The target was a coiled coil domain-containing protein from Rhodobacterales, with the sequence: MMDKDTYEKKLQAQLDQWQAEIEKLQAQAREATADMQGKYQEQIRELREKRDEMEAQYRKIHAAGADAWQDFKTGADKAWDDMATAMKSAWSRFG

The starting binder was an antibody Fv: VH: QVQLQESGPGLVAPSQSLSITCTVSGFSLTDYSVNWVRQPPGKGLEWLGMINLADIEQYNSALKSRLSISKDNSKSQVFLKMNSLHTDDTARYYCARTVMLIMDYWGQGTTLTVSS VL: DIVLTQSPASLSASVGETVTITCRASGNIDDYLAWYQQKQGKSPQLLVYYADALADGVPSRFSGSGSGTQYSLKINSLQPEDFGSYYCQHYNDFPYTFGGGTKLEIK

Here is the predicted structure of the unmutated complex.
């Protein structure tokens, strides 16, 4: 079973990596045609919403004690899966 | 221990170019983004730009035409370059690490004076 | 670009008092707001992020609040070490911008 600190570092690292990918999509959007810019912005909005949910789960785990943090793990895992799915969809669509 | 340290020329003439280096330790530039922020004497903070862990650059809108940020991951260095300096560019220049969108560790800053 | 307007620009208060500093954004920033403290001659230090989350090691007498375009930093029971300058900063989208700052001085 992964401990709290290791799990938190995993969440933090993955959030930073996905944020860098969102920023890459934002840069692509600035160079896109007017028609495509709307599609990029819609996708970026969705990714930011899922990132926000994962950040909220990270904050719950960070605030929890070493004995209680696992109560929040299911929510964090779901937010992780939702973000991973959305990110894969974005790259399939725009990559 | 996370540390960032800025180094630069100190004094530069107007119309010349600035190059400031941020040397980092205690973390890898492949894992974290770095921002540049400046503060003119007696004034507030102004965000200049950033380079993320995937080499994507972002810049202050008003300064974009004069700024360039780059890095060398193997040397643990981030570089800020600014062209066409004027006296209004006199400031303390900071680099700061970003985690989860937040500037959590800052360097001590280095002072640039632009004067004839 | 989002403009952040801080008020007041300066504030005098005594140890033990409670103060509130405000930050108004020119557009919705969706709680992507941080507060920094800067003591004279020192680098800024993060106090609050995501509008109301305290950074590690920050005393509980500090609290952030707000949403949309209106945000506040409250300091309960001021201590001598709290005097200095305070800045809000948004990170909703690029470019990031800072507020003009609030200088908190001892009365």
């Amino acid at each position: 079973m992964m401990d709290k600190d290791t799990y938190e570092k995993k969440l933090q690292a993955q959030l930073d990596q996905w944020q860098a990918e969102i920023e890459k999509l934002q840069a692509q959007a600035r160079e896109a045609t007017a028609d495509m810019q709307g599609k990029y912005q819609e996708q970026i909005r969705e990714l930011r919403e899922k990132r926000d949910e994962m950040e909220a789960q990270y904050r719950k785990i960070h605030a929890a004690g070493a004995d209680a943090w696992q109560d929040f793990k299911t929510g964090a895992d779901k937010a992780w899966d939702d973000m991973a799915t959305a990110m894969k969809s974005a790259w399939s669509r725009f990559g | 221990q996370v540390q960032l340290q800025e180094s630069g020329p100190g004094l530069v003439a107007p119309s010349q170019s600035l190059s400031i280096t941020c040397t980092v330790s205690g973390f890898s530039l492949t894992d974290y983004s770095v921002n540049w922020v400046r503060q003119p004497p007696g004034k507030g903070l102004e965000w200049l730009g950033m380079i993320n862990l995937a080499d994507i650059e972002q810049y202050n809108s008003a300064l974009k035409s004069r700024l360039s940020i780059s890095k060398d991951n193997s040397k643990s260095q981030v570089f800020l370059k600014m062209n066409s300096l004027h006296t209004d560019d006199t400031a303390r220049y900071y680099c700061a690490r970003t985690v989860m969108l937040i500037m959590d560790y800052w360097g001590q800053g280095t002072t640039l004076t632009v004067s004839s | 670009d989002i403009v952040l307007t801080q008020s007041p620009a300066s504030l005098s208060a005594s140890v033990g008092e409670t103060v509130t500093i405000t930050c108004r954004a020119s557009g919705n920033i969706d709680d992507y707001l941080a507060w920094y403290q800067q003591k004279q001659g020192k680098s800024p230090q993060l106090l609050v992020y995501y509008a109301d989350a305290l950074a590690d090691g920050v005393p509980s007498r500090f609290s952030g609040s707000g949403s949309g375009t209106q945000y506040s930093l409250k300091i309960n029971s001021l201590q001598p070490e709290d005097f200095g300058s305070y800045y809000c900063q948004h990170y909703n989208d690029f470019p990031y911008t800072f507020g003009g700052g609030t200088k908190l001085e001892i009365k």

Binder residues carry the prefix H: (heavy chain) or L: (light chain), target residues have no prefix, and numbering is sequential along each chain. All structures and outcomes reported here were computed from a structural model and, although plausible, have not been verified by measurement.

The site spanned two helical stretches. The heavy chain mainly covered Q12 to R30, where L15 and A20 lay among polar and charged residues. The light chain mainly faced R48 to H62, where basic R48, R51 and R59 were interspersed with acidic D52 and E55. Each step applied one or two swaps to the working design, meaning the best design up to that point.

## Step 1: H:N52E + H:L101F

Against the target, the H:N52E + H:L101F variant was predicted to perform far worse than the starting design. H:N52 in CDR-H2 had rested against A20 and hydrogen-bonded to E23, while H:L101 in CDR-H3 had contacted Q19. The variant could not be placed reliably. Glutamate may have repelled E23, or phenylalanine may have been too bulky, but their effects could not be separated.

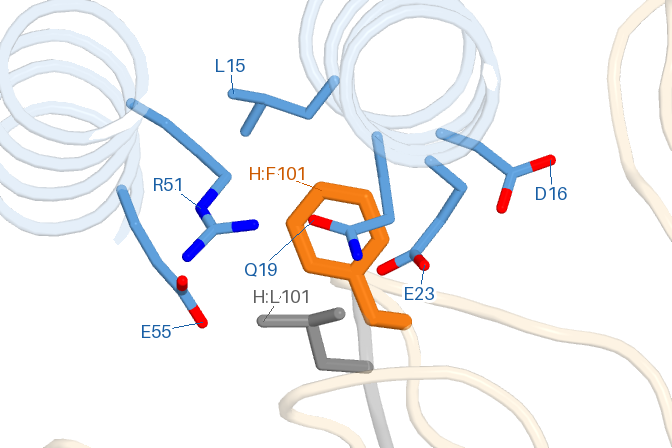
H:L101F is shown near Q19, R51 and E55, with the old side chain in gray, the new one in orange and target residues in blue. Throughout, dashed lines are the polar contacts of just the one model drawn; only those that persist from model to model count as bonds in the text.

## Step 2: H:M100L

The H:M100L variant showed poorer predicted binding. This CDR-H3 methionine had bridged both helical stretches, touching Q12, L15, E55 and Y58 while its backbone hydrogen-bonded to D16. Leucine is shorter and branched and may have fitted less readily in this background, although no dependable pose was available to confirm it.

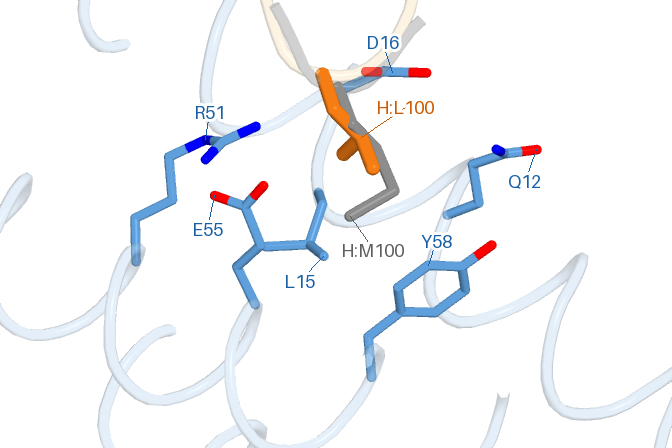
H:M100L is shown with Q12, L15, D16, E55 and Y58.

## Step 3: L:D56L

In the model, the L:D56L variant seemed to bind less strongly than the working design. The aspartate in CDR-L2 had hydrogen-bonded to H62, which a leucine side chain cannot do. That loss was a plausible cause, though the variant's placement remained uncertain.

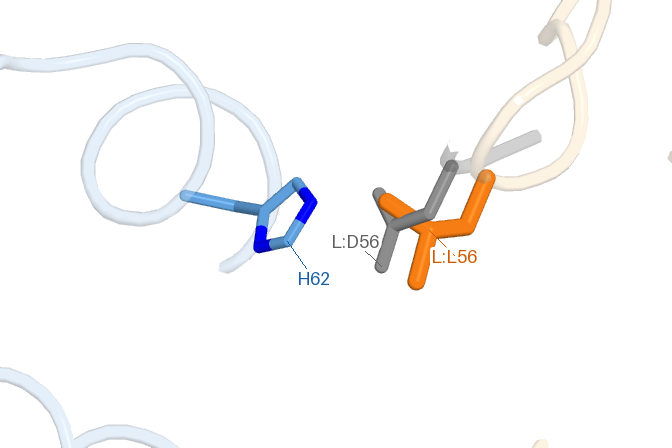
L:D56L is shown beside H62.

## Step 4: H:L53F

The computed performance of H:L53F fell far below that of the working design. The CDR-H2 leucine had nestled against D16, Q17 and A20. No trustworthy pose emerged with phenylalanine, whose larger, rigid ring may not have fitted so close to the helix.

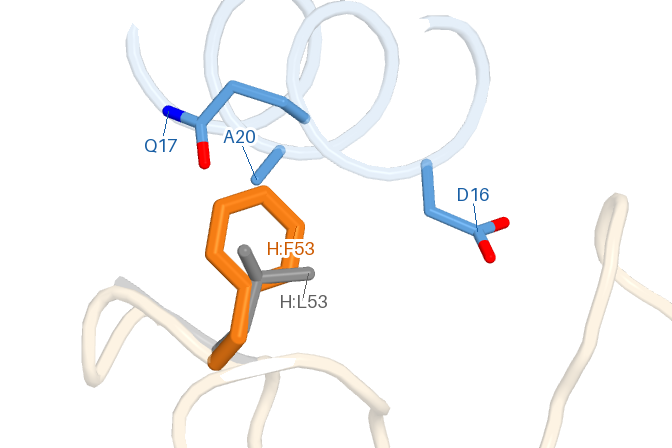
H:L53F is shown with D16, Q17 and A20, with the variant laid onto the earlier design's pose.

## Step 5: H:Q58E

Predicted affinity rose sharply with H:Q58E, which became the working design. In CDR-H2, the glutamine's hydrogen bond to R30 became a salt bridge. Glutamate has nearly the same shape, so it probably added charge attraction without needing more room. Elsewhere, H:L101 gained contact with R51, and L:Y50 lost contact with R59.

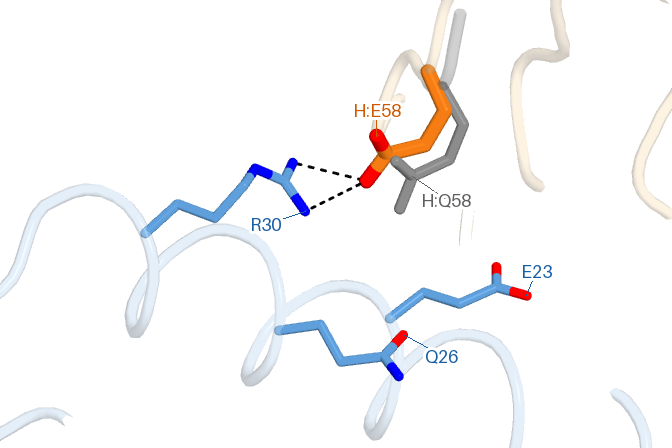
H:Q58E is shown with E23, Q26 and R30.

## Step 6: H:M100L

On the new background, H:M100L was predicted to perform on par with the working design, and it was not retained. Leucine kept the contacts with Q12, L15 and Y58 and the backbone bond to D16, losing only E55. The contrast with step 2 suggested that tolerance for this swap depended on the rest of the interface.

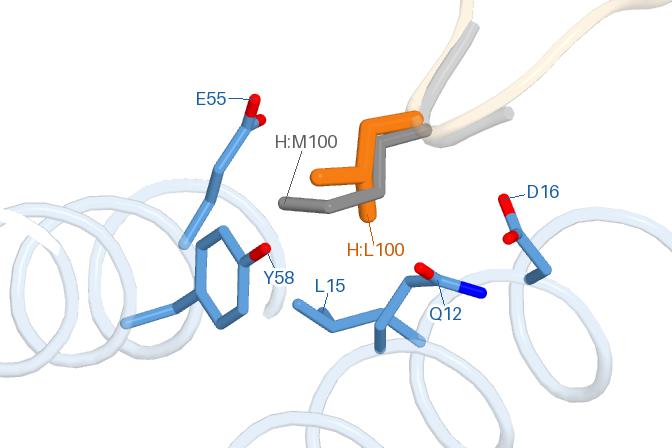
H:M100L is shown among Q12, L15, D16, E55 and Y58.

## Step 7: H:N52F

The H:N52F variant showed much poorer modelled binding. Phenylalanine could not reproduce the asparagine's hydrogen bond to E23 and may have crowded A20. The model did not settle on a binding mode, so this explanation remained an inference.

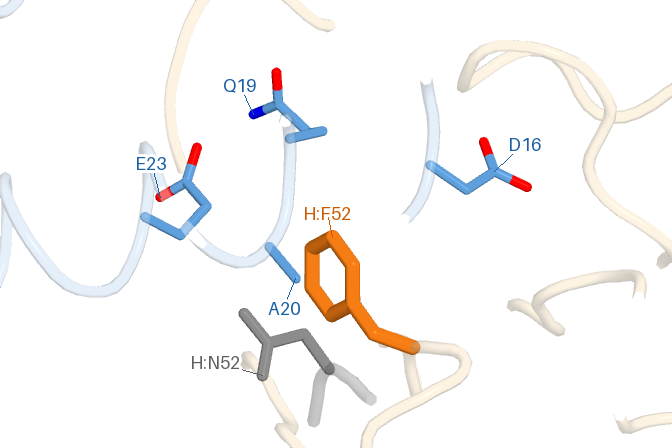
H:N52F is shown with D16, Q19, A20 and E23.

## Step 8: H:M50D + L:Y32W

The H:M50D + L:Y32W variant was expected to bind far less strongly than the working design. H:M50 in CDR-H2 had only grazed E23, whereas L:Y32 in CDR-L1 had lain against R48 and hydrogen-bonded to R51 and D52. The new contacts could not be assigned. An acid near E23, a bulkier ring without the tyrosine hydroxyl, or both could have been responsible.

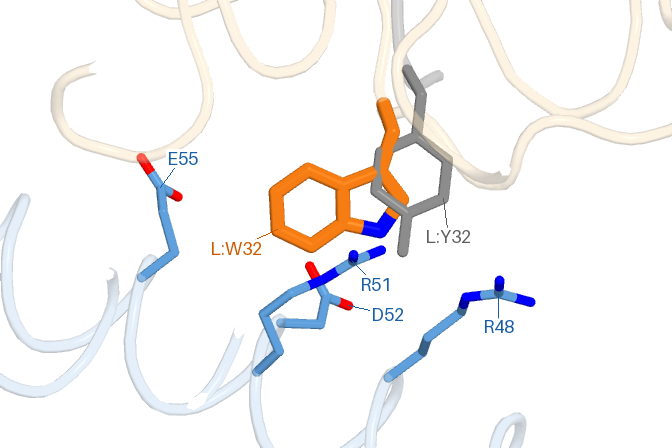
L:Y32W is shown with R48, R51, D52 and E55.

## Step 9: L:Y49D

Against the target, L:Y49D performed far worse than the working design in the prediction. This framework tyrosine had leaned on R59, and aspartate formed a salt bridge with it instead. However, the pose shifted, and packing was lost between H:L101 and R51 and between L:Y32 and D52. The new charge pair apparently did not compensate for the missing ring and the disturbed fit.

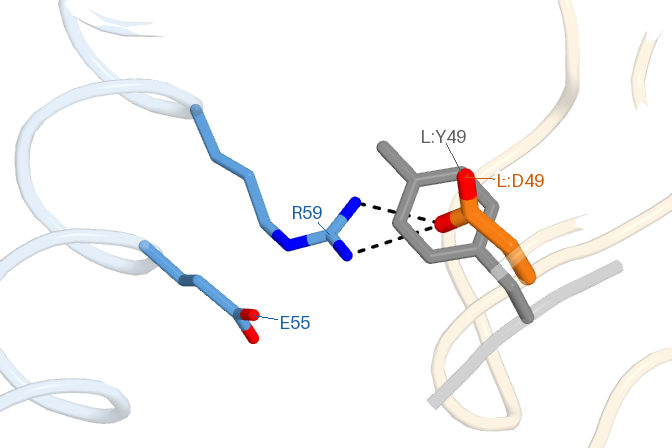
L:Y49D is shown with E55 and R59.

## Step 10: L:Y32K

Predicted affinity went up with L:Y32K, and the swap was carried forward. The tyrosine's contacts with R48, R51 and D52 gave way to a salt bridge with D52. Elsewhere, L:D93 gained a salt bridge with R48, and L:Y50 regained contact with R59. These gains seemingly outweighed the like charges now close together, L:K32 near R51 and L:D30 near D52.

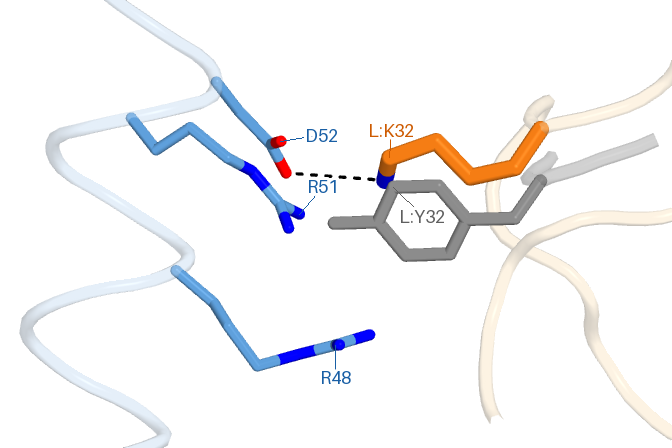
L:Y32K is shown with R48, R51 and D52.

## Step 11: L:D93N

The L:D93N variant was predicted to perform far worse than the working design. Asparagine preserved the size of this CDR-L3 residue but removed the charge that had paired with R48. No reliable pose was obtained, which suggested that the salt bridge mattered in this background.

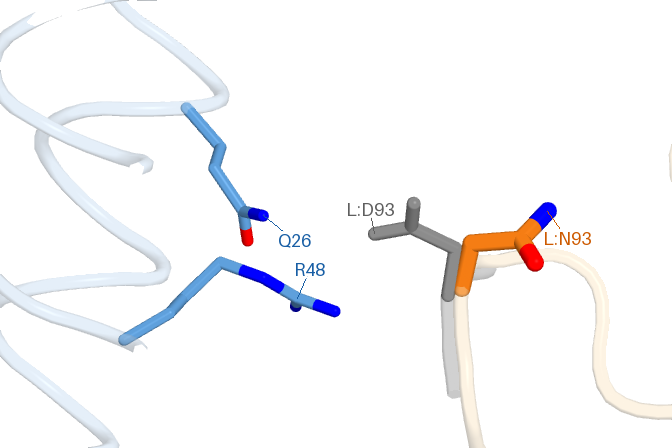
L:D93N is shown with Q26 and R48, with the variant laid onto the earlier design's pose.

## Step 12: H:N52S + L:D56Y

The H:N52S + L:D56Y variant showed much poorer computed binding. The shorter serine lost both the A20 contact and the hydrogen bond to E23, which it now only brushed. Tyrosine gave up the bond to H62 and found no lasting partner. Either swap could have contributed.

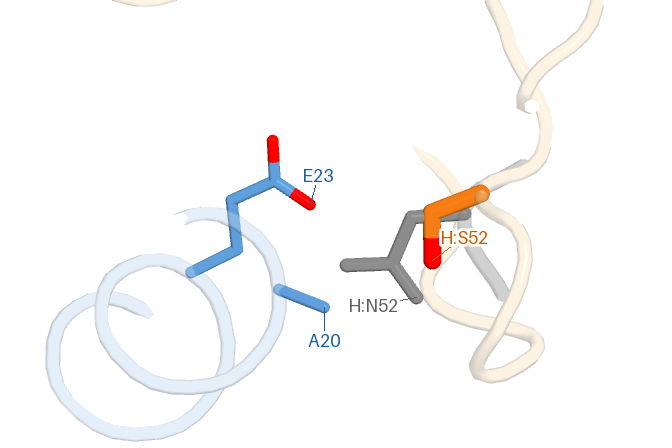
H:N52S is shown with A20 and E23.

## Step 13: H:L101R

In the model, H:L101R seemed to bind more strongly than the working design, and it was adopted. Arginine kept the leucine's contact with Q19, lay alongside R51 and formed a salt bridge with E55. Reaching that acid probably outweighed the cost of approaching the positive R51. L:D93 also regained a hydrogen bond to Q26 that had been present at the start.

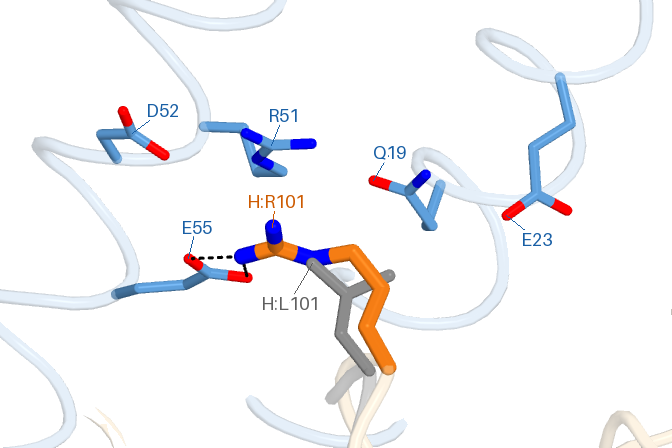
H:L101R is shown with Q19, R51 and E55.

## Step 14: L:F94Y

The modelled performance of L:F94Y was on par with the working design, so phenylalanine stayed. The CDR-L3 ring still rested against E23, and the added hydroxyl hydrogen-bonded to it. That bond may merely have repaid the cost of displacing water from the polar groups.

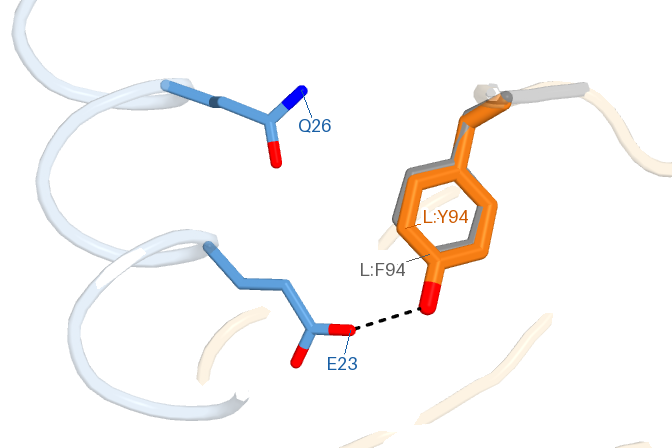
L:F94Y is shown with E23 and Q26.

## Step 15: H:I56V + L:Y50H

Predicted affinity increased with H:I56V + L:Y50H, and both swaps entered the working design. In CDR-H2, valine kept the contacts with E23 and K24 but no longer reached A27, while nearby H:L53 picked up contact with Q17. In CDR-L2, histidine gave up the tyrosine's packing and hydrogen bond with E55, stayed against R59 and added a hydrogen bond to it. The smaller side chains may have let the loops settle better, but neither swap was tested alone.

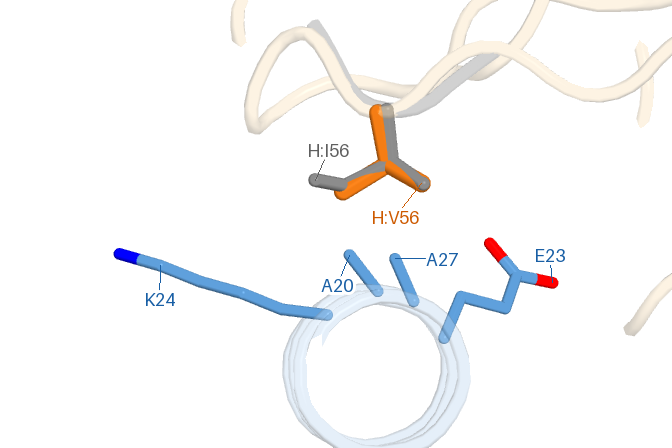
H:I56V is shown with A20, E23, K24 and A27.

## Step 16: H:R101Y

Against the target, H:R101Y was predicted to perform far worse than the working design. Tyrosine touched and hydrogen-bonded to Q19, R51 and E55, but the salt bridge with E55 was gone. H:M100 also lost contact with E55, as did L:Y49 with R59. Neutral hydrogen bonds were apparently a poor substitute for the charge pair, and the rigid ring may have disturbed neighbouring contacts.

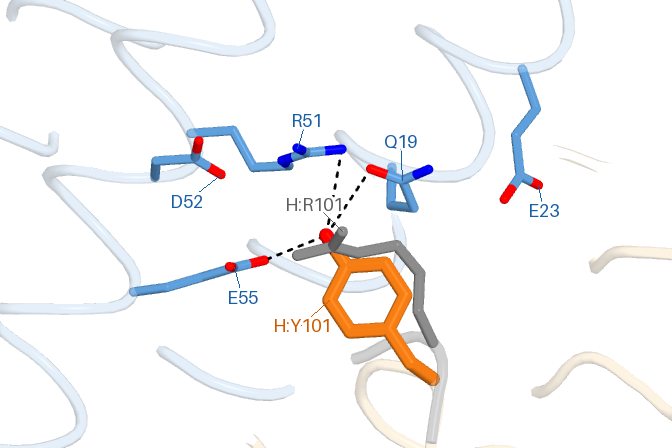
H:R101Y is shown with Q19, R51 and E55.

## Step 17: L:D93N

On this background, L:D93N showed essentially unchanged predicted binding and was not kept. The aspartate had been hydrogen-bonding to Q26, and asparagine made no persistent contact. In step 11 the same swap had removed a salt bridge with R48, so its cost probably depended on which partner the aspartate held.

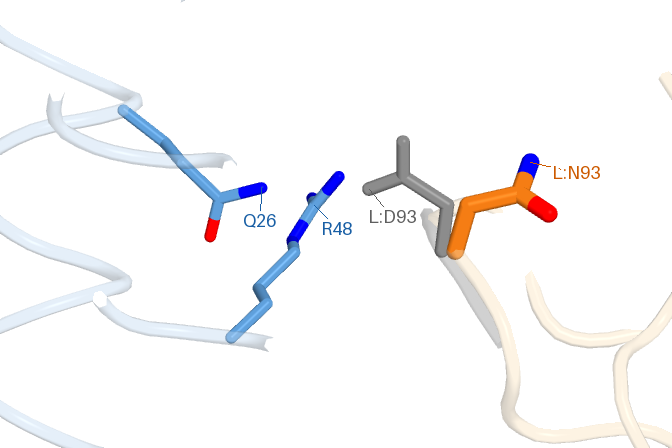
L:D93N is shown with Q26 and R48.

## Step 18: H:Y32N + L:D56R

The H:Y32N + L:D56R variant was expected to bind about as strongly as the working design, which was left unchanged. In CDR-H1, asparagine replaced the tyrosine's marginal contacts with Q12 and D16 by a hydrogen bond to D16. Arginine lost the aspartate's bond to H62 and only skimmed E8 and H62. A gain and a loss may have cancelled, although the swaps were not separated.

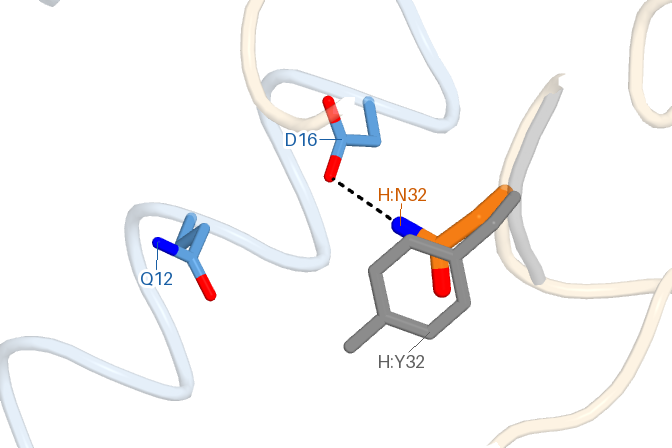
H:Y32N is shown with Q12 and D16.

## Final design

The best design came from step 15 and carried H:I56V + H:Q58E + H:L101R + L:Y32K + L:Y50H. It was predicted to perform far better than the starting design, and its interface was modelled with confidence.

Its sequence was: VH: QVQLQESGPGLVAPSQSLSITCTVSGFSLTDYSVNWVRQPPGKGLEWLGMINLADVEEYNSALKSRLSISKDNSKSQVFLKMNSLHTDDTARYYCARTVMRIMDYWGQGTTLTVSS VL: DIVLTQSPASLSASVGETVTITCRASGNIDDKLAWYQQKQGKSPQLLVYHADALADGVPSRFSGSGSGTQYSLKINSLQPEDFGSYYCQHYNDFPYTFGGGTKLEIK

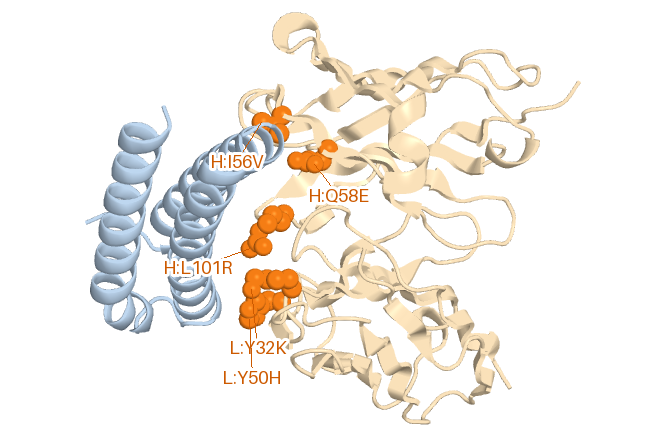
The whole final complex is shown with the target in pale blue, the binder in pale orange and the side chains that differ from the start as orange spheres.

## What the target wanted from a binder

The predictions favored charged side chains that reached an opposite charge on the target: glutamate at H:58 for R30, lysine at L:32 for D52 and arginine at H:101 for E55. A salt bridge alone was not sufficient, since tyrosine was strongly preferred to aspartate at L:49 beside R59. Valine at H:56 and histidine at L:50 were favored as a pair.

Around these positions, the modelled interface rested on a compact amide at H:52 for E23, leucine at H:53 against Q17 and A20, and methionine at H:100 against L15 and Y58. Aspartate at L:56 held H62, L:N92 bonded to R48 but was never varied, and either phenylalanine or tyrosine served at L:94.

The predictions argued against aromatic rings at H:52, H:53 and H:101, and against leucine at L:56. Additional hydrogen bonds did not reliably help. H:M100L and L:D93N were each harmful in one background and neutral in another, so methionine and aspartate remained the safer choices.